# Fitting a nanobody to a Lokiarchaeota AsnC-type protein

The chemical problem at this site is to cover nonpolar surface without stranding the charges beside it. The target, an HTH asnC-type domain-containing protein from Candidatus Lokiarchaeota, presents a helix that mixes small hydrophobic side chains with acids and a lysine, flanked by loops bearing prolines and tyrosines.

Target sequence: MSTITKLDDIDKAIINMLQKDPSITHSQIAKKLDRSQPAIGARIKKLNENGILATQIGVDFSNPDVNSVLNLVKVELTTSNPEDVFALSKVCPYIINALKTSGEYNVLMFMACSSLKRLDTILDRHFRNKEYVRKIQMDLITSYAHPFILPVDFMSENFENPDDPCKITTCPYCETLLSKEKDKK

Starting nanobody: QVQLQESGGGVVGPGGSLRLACAFSGRISNIISVAWFRQTPGEERDFVAAIFWTGGLASYGDFVEGRFTITRDNAKNTVNLQMNFLKPEDTADYYCAALVEPSYKDFILYWGQGTQVTVSS

Predicted starting complex, target first:
């Protein structure tokens, strides 16, 4: 028995309906499953509380009107411990998510910025020529089979300095944060 | 909310050593990283060193040139800056700062009050 999974067939049906139509009402679900609206509501509440059902508003990168360059960045850390890269992904708005993987590269990241040049600057700061990174590969994502929805922090990118995409108050590892006139307006 | 208190500043001769400490209290489980900055009167703050709280990855400003070491002590809830081979140019007010994330992507940077380091010639 799985110690963490408690989904029954009704729970699975609810999740599937919400995936197909995120605006579907509890009343509509109840009608389709021949259940009472309060019973459906209780199930959805429980699914949210245990963290199985989750929602995140994001940007669909498959839409050609999105003005943000998405990349898959693969890194081999010299240790198998990704904790500091995960911590960096929390503060760096250009690292949308970071995953530990079992392959030759042991960390994968989805990264986006307004331009490849600015993204390359971010890679230089955090990953290139660092003793904790053995190798790095950046793959530009050029097309999508399905909508690819990720959260993006549009408010954090620093457009006042073309050479420094980071805001001074959110990234303590940027060498230009506090002592350089380059990020001055 | 996180409270920071620096200590360990003082007067030392050239080539001497000091160990600064930044003590944390409050909601320390929310700390992402801790950094040291320094400032001389009339100038902008200079980055000295930073350390990620979870894995201990550290970085240093160029002027450090291997002379300083930043470490954390999870048992004492402190971050320490070991400063060796001190030069008169290292004279400054030293501040610790903690970056915390109290809720998803809502970052706060807390500053300590500072501790004076004087390297007398």
């Amino acid at each position: 028995m799985s110690t963490i999974t408690k989904l029954d067939d009704i729970d699975k049906a609810i999740i599937n309906m919400l995936q197909k139509d995120p605006s579907i009402t509890h009343s509509q679900i109840a009608k389709k499953l021949d259940r009472s609206q309060p019973a459906i509501g209780a199930r959805i509440k429980k699914l949210n509380e245990n963290g199985i059902l989750a929602t995140q508003i994001g940007v669909d990168f498959s839409n050609p009107d999105v003005n943000s360059v998405l990349n898959l960045v693969k890194v081999e850390l010299t240790t198998s411990n990704p904790e500091d890269v995960f911590a960096l992904s929390k503060v760096c708005p250009y690292i949308i998510n970071a995953l530990k993987t079992s392959g030759e590269y042991n960390v994968l990241m989805f990264m986006a910025c307004s331009s490849l040049k600015r993204l390359d600057t971010i890679l230089d700061r955090h990953f290139r020529n660092k003793e904790y990174v053995r190798k790095i590969q950046m793959d530009l994502i050029t097309s999508y089979a399905h909508p690819f929805i990720l959260p993006v922090d549009f408010m954090s990118e620093n457009f006042e300095n073309p050479d420094d995409p980071c805001k001074i108050t959110t990234c303590p590892y940027c060498e230009t944060l506090l002592s350089k006139e380059k990020d001055k307006k | 909310q996180v409270q920071l208190q620096e200590s360990g500043g003082g007067v030392v001769g050239p080539g001497g050593s000091l160990r600064l400490a930044c003590a944390f209290s409050g909601r320390i489980s929310n700390i992402i990283s801790v950094a040291w900055f320094r400032q001389t009167p009339g100038e902008e703050r200079d980055f000295v060193a930073a350390i990620f709280w979870t894995g201990g990855l550290a970085s240093y400003g160029d002027f450090v040139e291997g002379r300083f070491t930043i470490t954390r002590d999870n048992a004492k809830n402190t971050v320490n800056l070991q400063m060796n081979f001190l030069k008169p140019e290292d004279t400054a007010d030293y501040y610790c700062a903690a970056l915390v994330e109290p809720s998803y992507k809502d970052f706060i940077l807390y500053w300590g009050q500072g501790t004076q380091v004087t390297v007398s010639s």

Both chains are numbered sequentially, without an antibody numbering scheme. All structures and changes in binding described here are computed, not measured.

At the outset, the binder's CDR2 meets target Asp84, Ala87, Leu88 and Tyr173, while CDR1 and CDR3 converge on target Val91. Each variant is compared with the baseline, the best design so far.

## 1. Phe52 to Leu, Tyr104 to Trp

Predicted binding rises with these two replacements. In CDR3, Tyr104 only grazed target Gln56, whereas the larger indole lies against target Pro151, Val152 and Asp153. In CDR2, Leu52 keeps target Asp84, Ala87 and Leu88 but loses Tyr173. The pose shifts, and this variant alone cannot apportion credit. Both replacements enter the baseline.

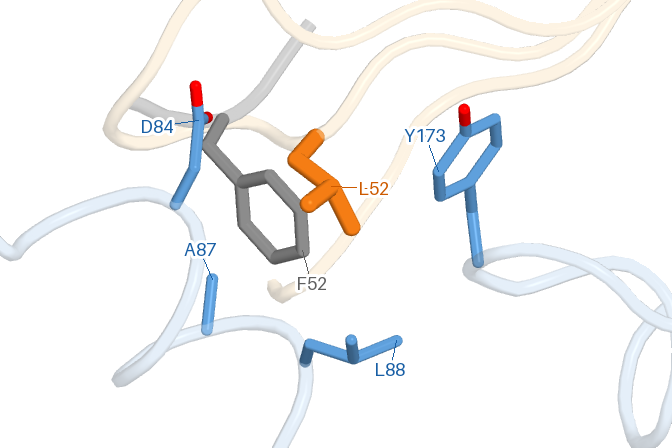
Phe52 to Leu beside target Asp84, Ala87, Leu88 and Tyr173, with the old side chain gray, the new one orange and target residues blue. Here and below, any dashes link polar atoms that lie close in one sampled model; only those that persist from model to model count as bonds in the text.

## 2. Leu57 to Gly

This replacement brings a large predicted loss, and the complex cannot be modelled reliably. Leu57 in CDR2 hydrogen-bonds through its backbone to target Asp84 and rests against Asp84, Tyr132 and Tyr173. Glycine could keep the hydrogen bond, so the missing side chain or added flexibility is probably responsible.

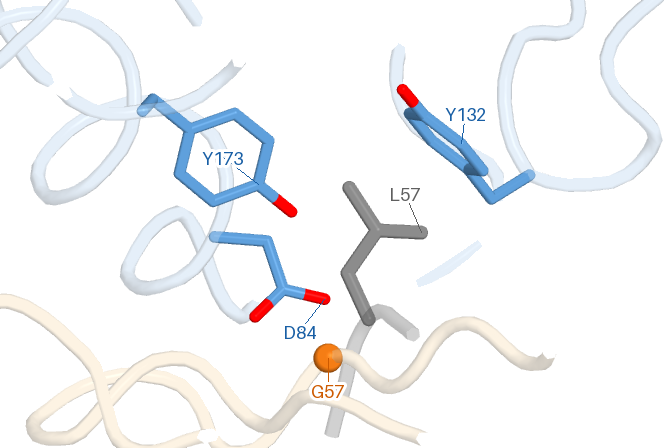
Leu57 to Gly, with target Asp84, Tyr132 and Tyr173.

## 3. Thr54 to Ser

With serine here, predicted association is on par with the baseline. Thr54 in CDR2 skims target Glu83 and Ala87; Ser54 hydrogen-bonds to the Glu83 backbone in a shifted pose. The new bond may merely replace one to water. Threonine stays.

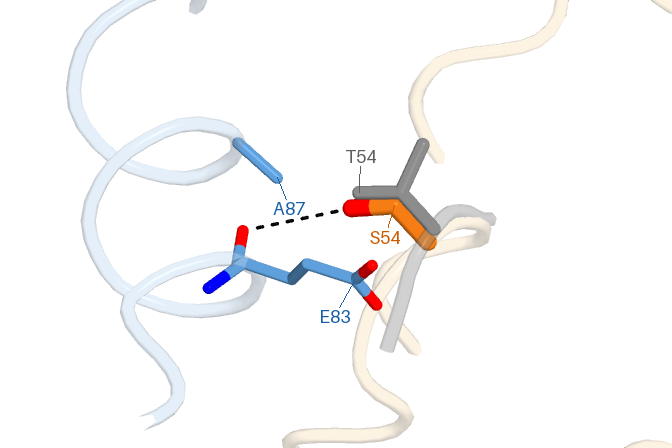
Thr54 to Ser, with target Glu83 and Ala87.

## 4. Ala50 to Tyr

Predicted binding drops sharply with tyrosine, and no dependable pose emerges. Ala50 in CDR2 makes only glancing contact with target Leu178, but that need not mean there is room for a ring.

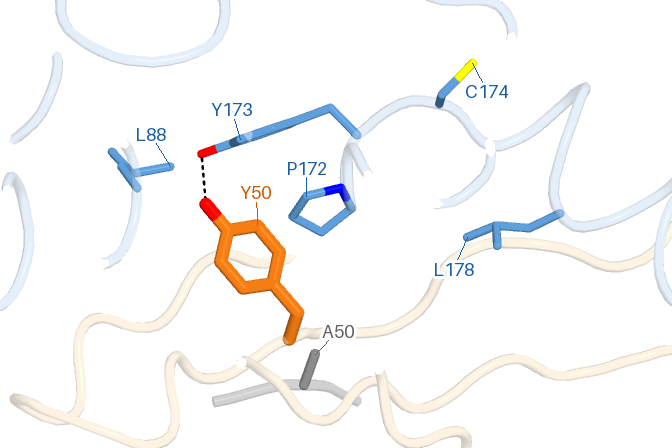
Ala50 to Tyr, with target Leu88, Pro172, Tyr173 and Leu178.

## 5. Glu101 to Trp

The computed consequence is a large loss. Glu101 in CDR3, initially salt-bridged to target Lys90, only brushes it in the baseline. Tryptophan leaves the pose uncertain, perhaps because of its bulk.

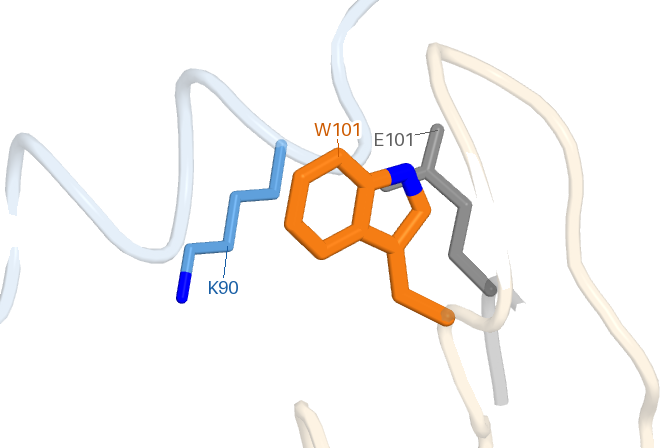
Glu101 to Trp, with target Lys90.

## 6. Gly55 to Leu, Phe107 to Gln

This pair is strongly disfavored in the prediction, with no reliable complex. Gly55 in CDR2 lies near target Asp84, and Phe107 in CDR3 lightly touches target Lys90 and Val91. Either crowding the former or making the latter polar could be responsible.

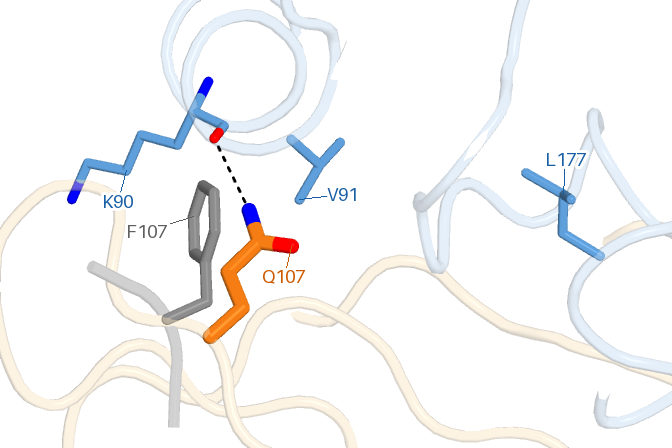
Phe107 to Gln, with target Lys90, Val91 and Leu177.

## 7. Leu57 to Glu, Glu101 to Phe

Modelled binding falls steeply, and the binder finds no settled position. Glu57 would put a carboxylate beside target Asp84, while Phe101 again brings a ring near target Lys90. Both are plausible liabilities.

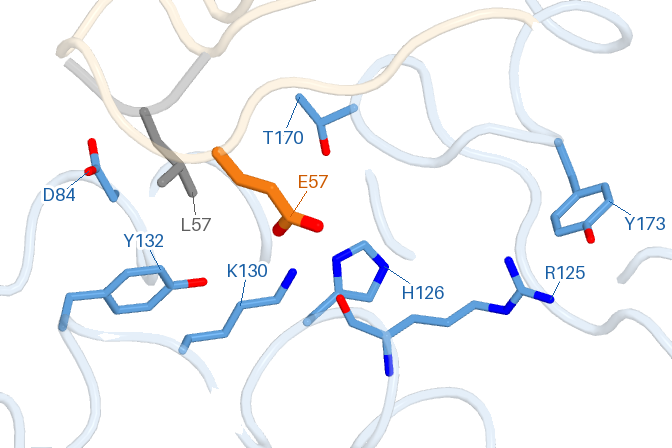
Leu57 to Glu, with target Asp84, Tyr132 and Tyr173 among its neighbors.

## 8. Ile32 to Glu, Ser33 to Pro, Leu57 to Ile

Together these give a large predicted loss and no trustworthy pose. In CDR1, Glu32 puts charge where isoleucine covered target Lys90 and Val91, and Pro33 constrains the backbone at a position with no stable target contact. Ile57 changes the branching beside target Tyr132. Their effects cannot be separated.

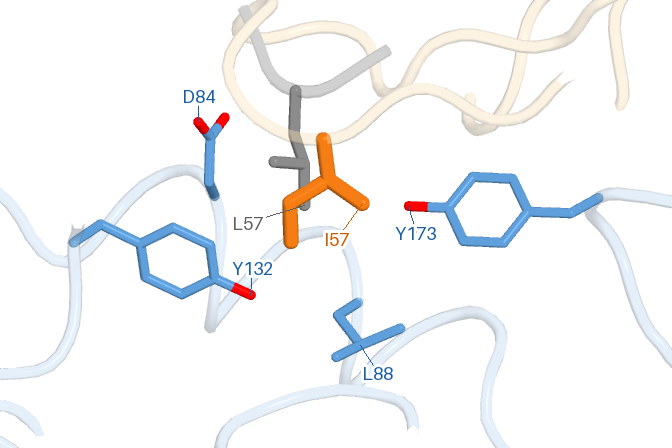
Leu57 to Ile, with target Asp84, Leu88, Tyr132 and Tyr173.

## 9. Glu101 to Ser

Predicted association matches the baseline. Ser101 forms a backbone hydrogen bond to target Lys90, but as the pose shifts, binder Lys105 loses its bond to that residue's backbone. Glutamate is retained, although its charge seems dispensable, which points to bulk as the trouble with tryptophan.

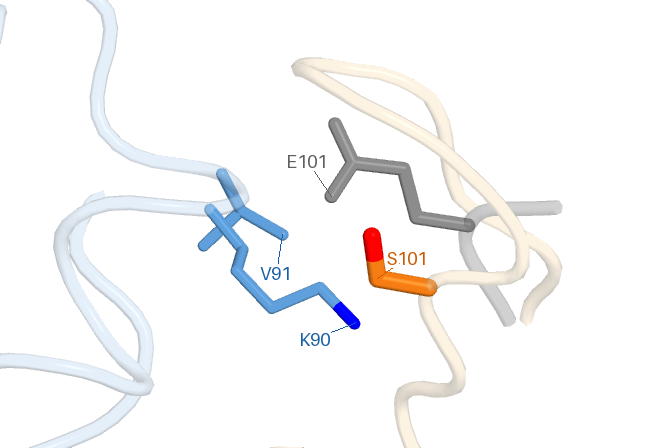
Glu101 to Ser, with target Lys90 and Val91.

## 10. Leu52 to Phe

Restoring phenylalanine raises predicted binding. The ring keeps leucine's contacts with target Asp84, Ala87 and Leu88 and extends to Val91 and Pro172, apparently filling this nonpolar patch better. Phe52 joins the baseline, which now differs from the start only by Trp104, so the first variant's gain can be assigned to the tryptophan.

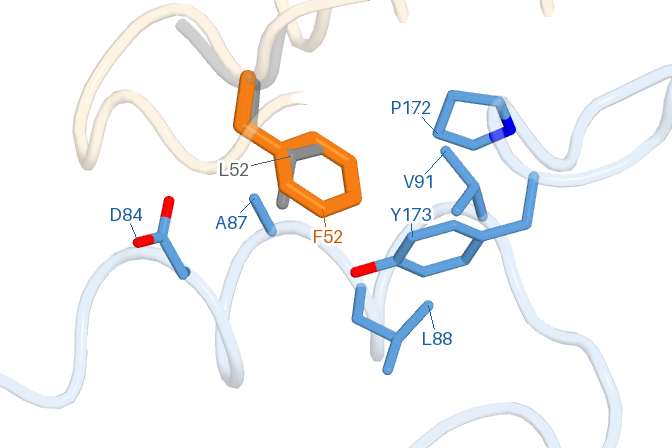
Leu52 to Phe, with target Asp84, Ala87, Leu88, Val91 and Pro172.

## 11. Gly55 to Asn

The predicted effect is a large loss, with no credible pose. Gly55 sits at the fringe of target Glu83 and Asp84. With even a modest polar side chain so costly, the loop may need glycine's compactness or backbone freedom.

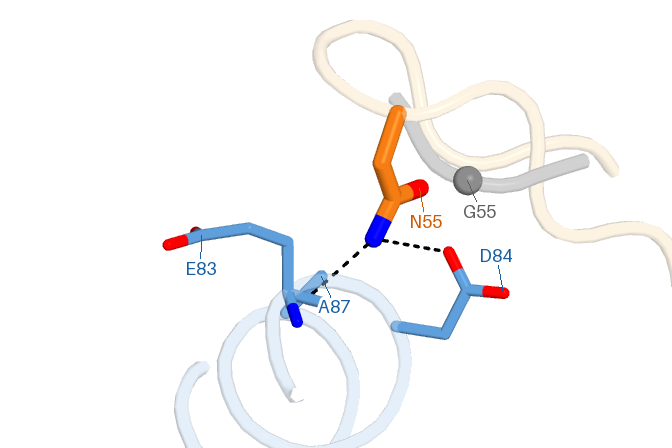
Gly55 to Asn, with target Glu83, Asp84 and Ala87.

## 12. Ile32 to Tyr

Tyrosine is heavily disfavored in the model. It keeps target Val91 and trades Lys90 for Ala87 and Pro172, but the binder shifts. Its Phe52 leaves target Ala87, and its Trp104 leaves target Pro151 and Val152. The ring seems to gain its contacts at the expense of better ones.

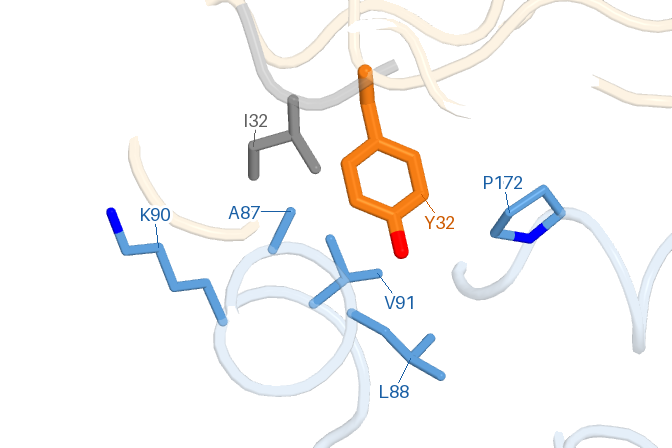
Ile32 to Tyr, with target Ala87, Lys90, Val91 and Pro172.

## 13. Leu99 to Phe

Computed binding drops sharply. Leu99 in CDR3 rests on target Thr170, whereas Phe99 meets target Val91. That exchange looks chemically reasonable, and the contacts do not explain the loss.

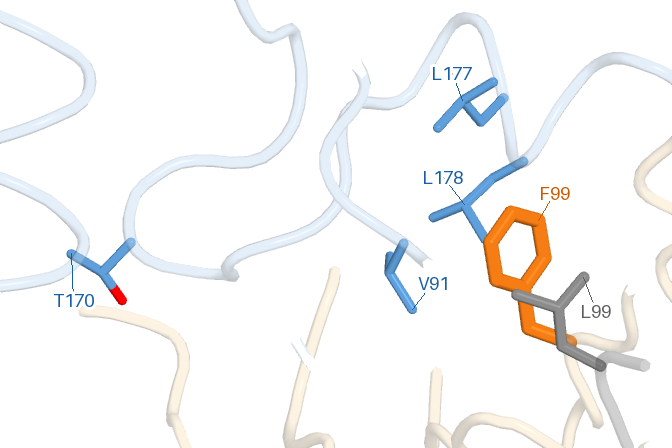
Leu99 to Phe, with target Val91, Thr170, Leu177 and Leu178.

## 14. Thr54 to Tyr, Trp104 to Met

The outcome for this pair is a large predicted loss. Tyr54 moves from target Glu83 to Ala87, while Met104 holds none of the indole's contacts with target Pro151, Val152 and Asp153. Binder Lys105 also loses target Asp153. Removing tryptophan is the likelier cause, although tyrosine may contribute.

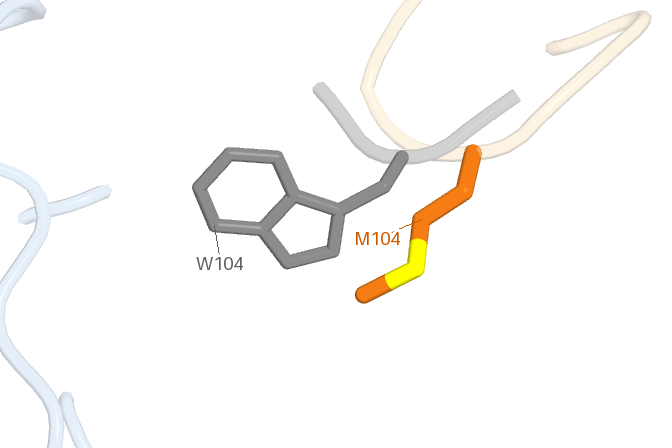
Trp104 to Met, with the old binder laid onto the new pose and no target residue close enough to draw.

## 15. Ser59 to Phe

The model favors this variant over the baseline. Ser59 in CDR2 touches target Tyr173; phenylalanine keeps that contact and adds Pro172. Proline and tyrosine both offer good surfaces for an aromatic ring, which probably explains the gain. Phe59 is carried forward.

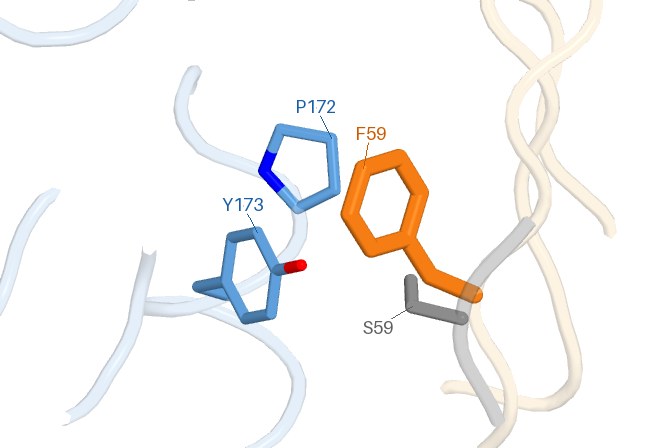
Ser59 to Phe, with target Pro172 and Tyr173.

## 16. Thr54 to Asn, Lys105 to Arg, Leu109 to Trp

Predicted binding improves, and all three replacements enter the baseline. In CDR3, Lys105 hydrogen-bonded to the backbone of target Ser89 and Lys90 and touched Asp153. Arg105 bonds to the backbone of target Lys90 and Val91, lies against Pro93 and forms a salt bridge with Asp153, a network well suited to guanidinium.

Asn54 stays on target Glu83, and position 109 in CDR3 has no lasting target contact before or after. As the pose shifts, framework Arg45 gains a backbone hydrogen bond to target Lys182. Arginine is the most plausible contributor, but it is not tested alone.

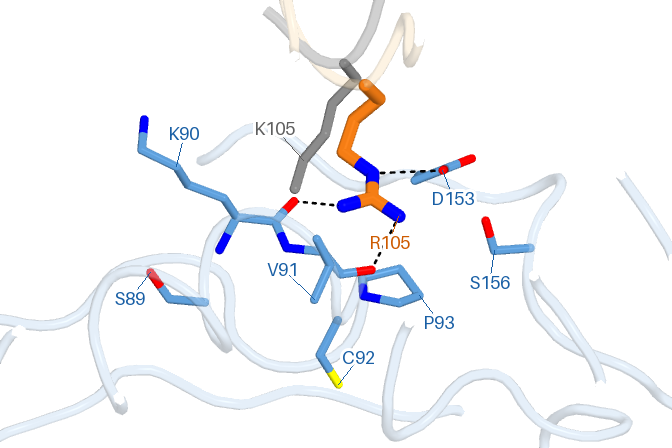
Lys105 to Arg, with target Ser89, Lys90, Val91, Pro93 and Asp153.

## 17. Ile32 to Val, Ala50 to Ile, Gly55 to Ser

This combination gives a large computed loss. The shorter Val32 keeps target Lys90 but loses Ala87, while Ile50 reaches target Pro172 and Ser55 meets target Glu83. The pose shifts, and binder Phe52 regains target Val91 but leaves Asp84 and Leu88. That displacement may be the cost, though no single replacement can be blamed.

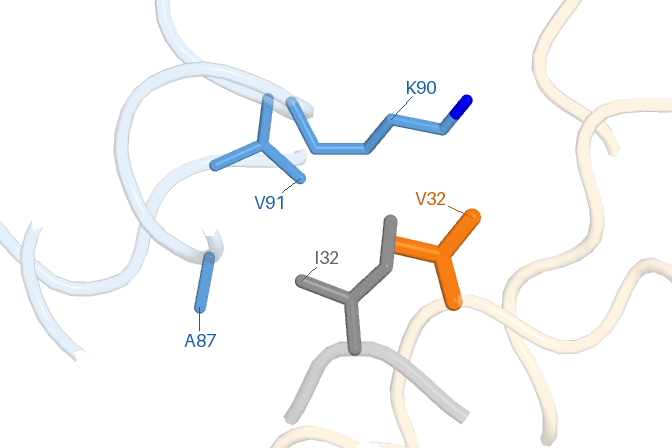
Ile32 to Val, with target Ala87, Lys90 and Val91.

## 18. Asn54 to Gln, Gly55 to Thr

Predicted association is weaker than the baseline's. Gln54 lets go of target Glu83, while Thr55 contacts Glu83 and Asp84 and hydrogen-bonds to the latter. Binder Phe52 loses target Asp84, Ile32 loses target Ala87, and framework Glu44 loses its salt bridge to target Lys182. The local gain apparently fails to offset these losses.

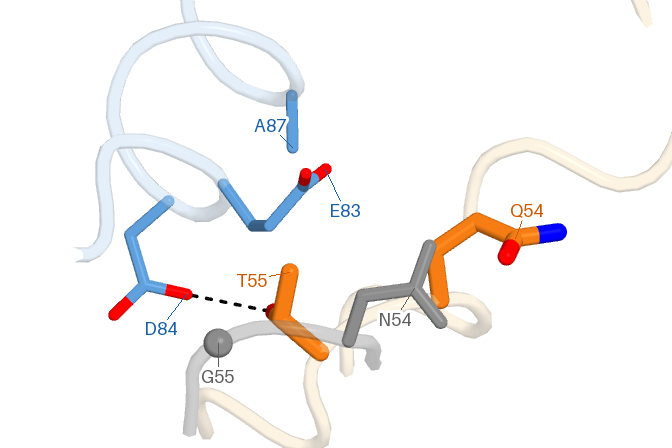
Gly55 to Thr and Asn54 to Gln, with target Glu83, Asp84 and Ala87.

## What the predictions favor

The best design is variant 16, with Asn54, Phe59, Trp104, Arg105 and Trp109 differing from the start. It is predicted to bind far better than the starting nanobody, with a confidently modelled interface.

Final sequence: QVQLQESGGGVVGPGGSLRLACAFSGRISNIISVAWFRQTPGEERDFVAAIFWNGGLAFYGDFVEGRFTITRDNAKNTVNLQMNFLKPEDTADYYCAALVEPSWRDFIWYWGQGTQVTVSS

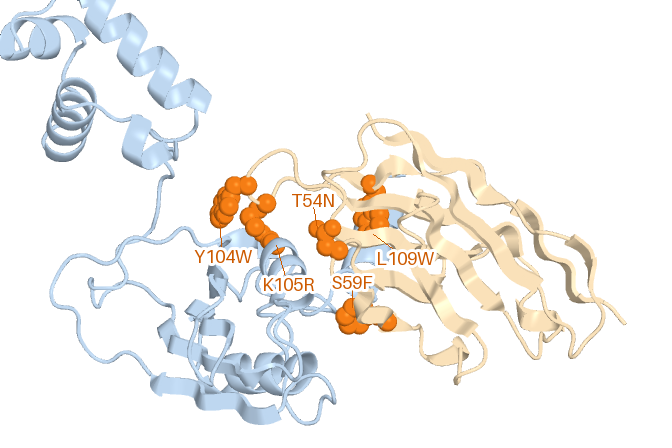
The final complex, with the target pale blue, the binder pale orange and side chains that differ from the start as orange spheres.

The predictions favor aromatic rings at particular binder positions: Phe52 over target Ala87 and Leu88, Phe59 against target Tyr173, and Trp104 along target Pro151 to Asp153. They also favor keeping aliphatic Ile32 against the helix and Leu57 beside target Tyr132. Phe107 covers target Lys90 and Val91, although its contribution is never isolated.

Polar contacts frame this packing. The backbone of binder Gly56 and Leu57 bonds to target Asp84, Arg105 pairs with target Asp153, and framework Glu44 and Arg45 engage target Lys182. Small polar side chains appear acceptable at binder positions 54 and 101.

The predictions argue against rings at binder positions 32, 50, 99 and 101, and against replacing Gly55, since every variant with a side chain there fares worse. Above all, they disfavor new contacts that come with pulling Phe52 or Trp104 off the target.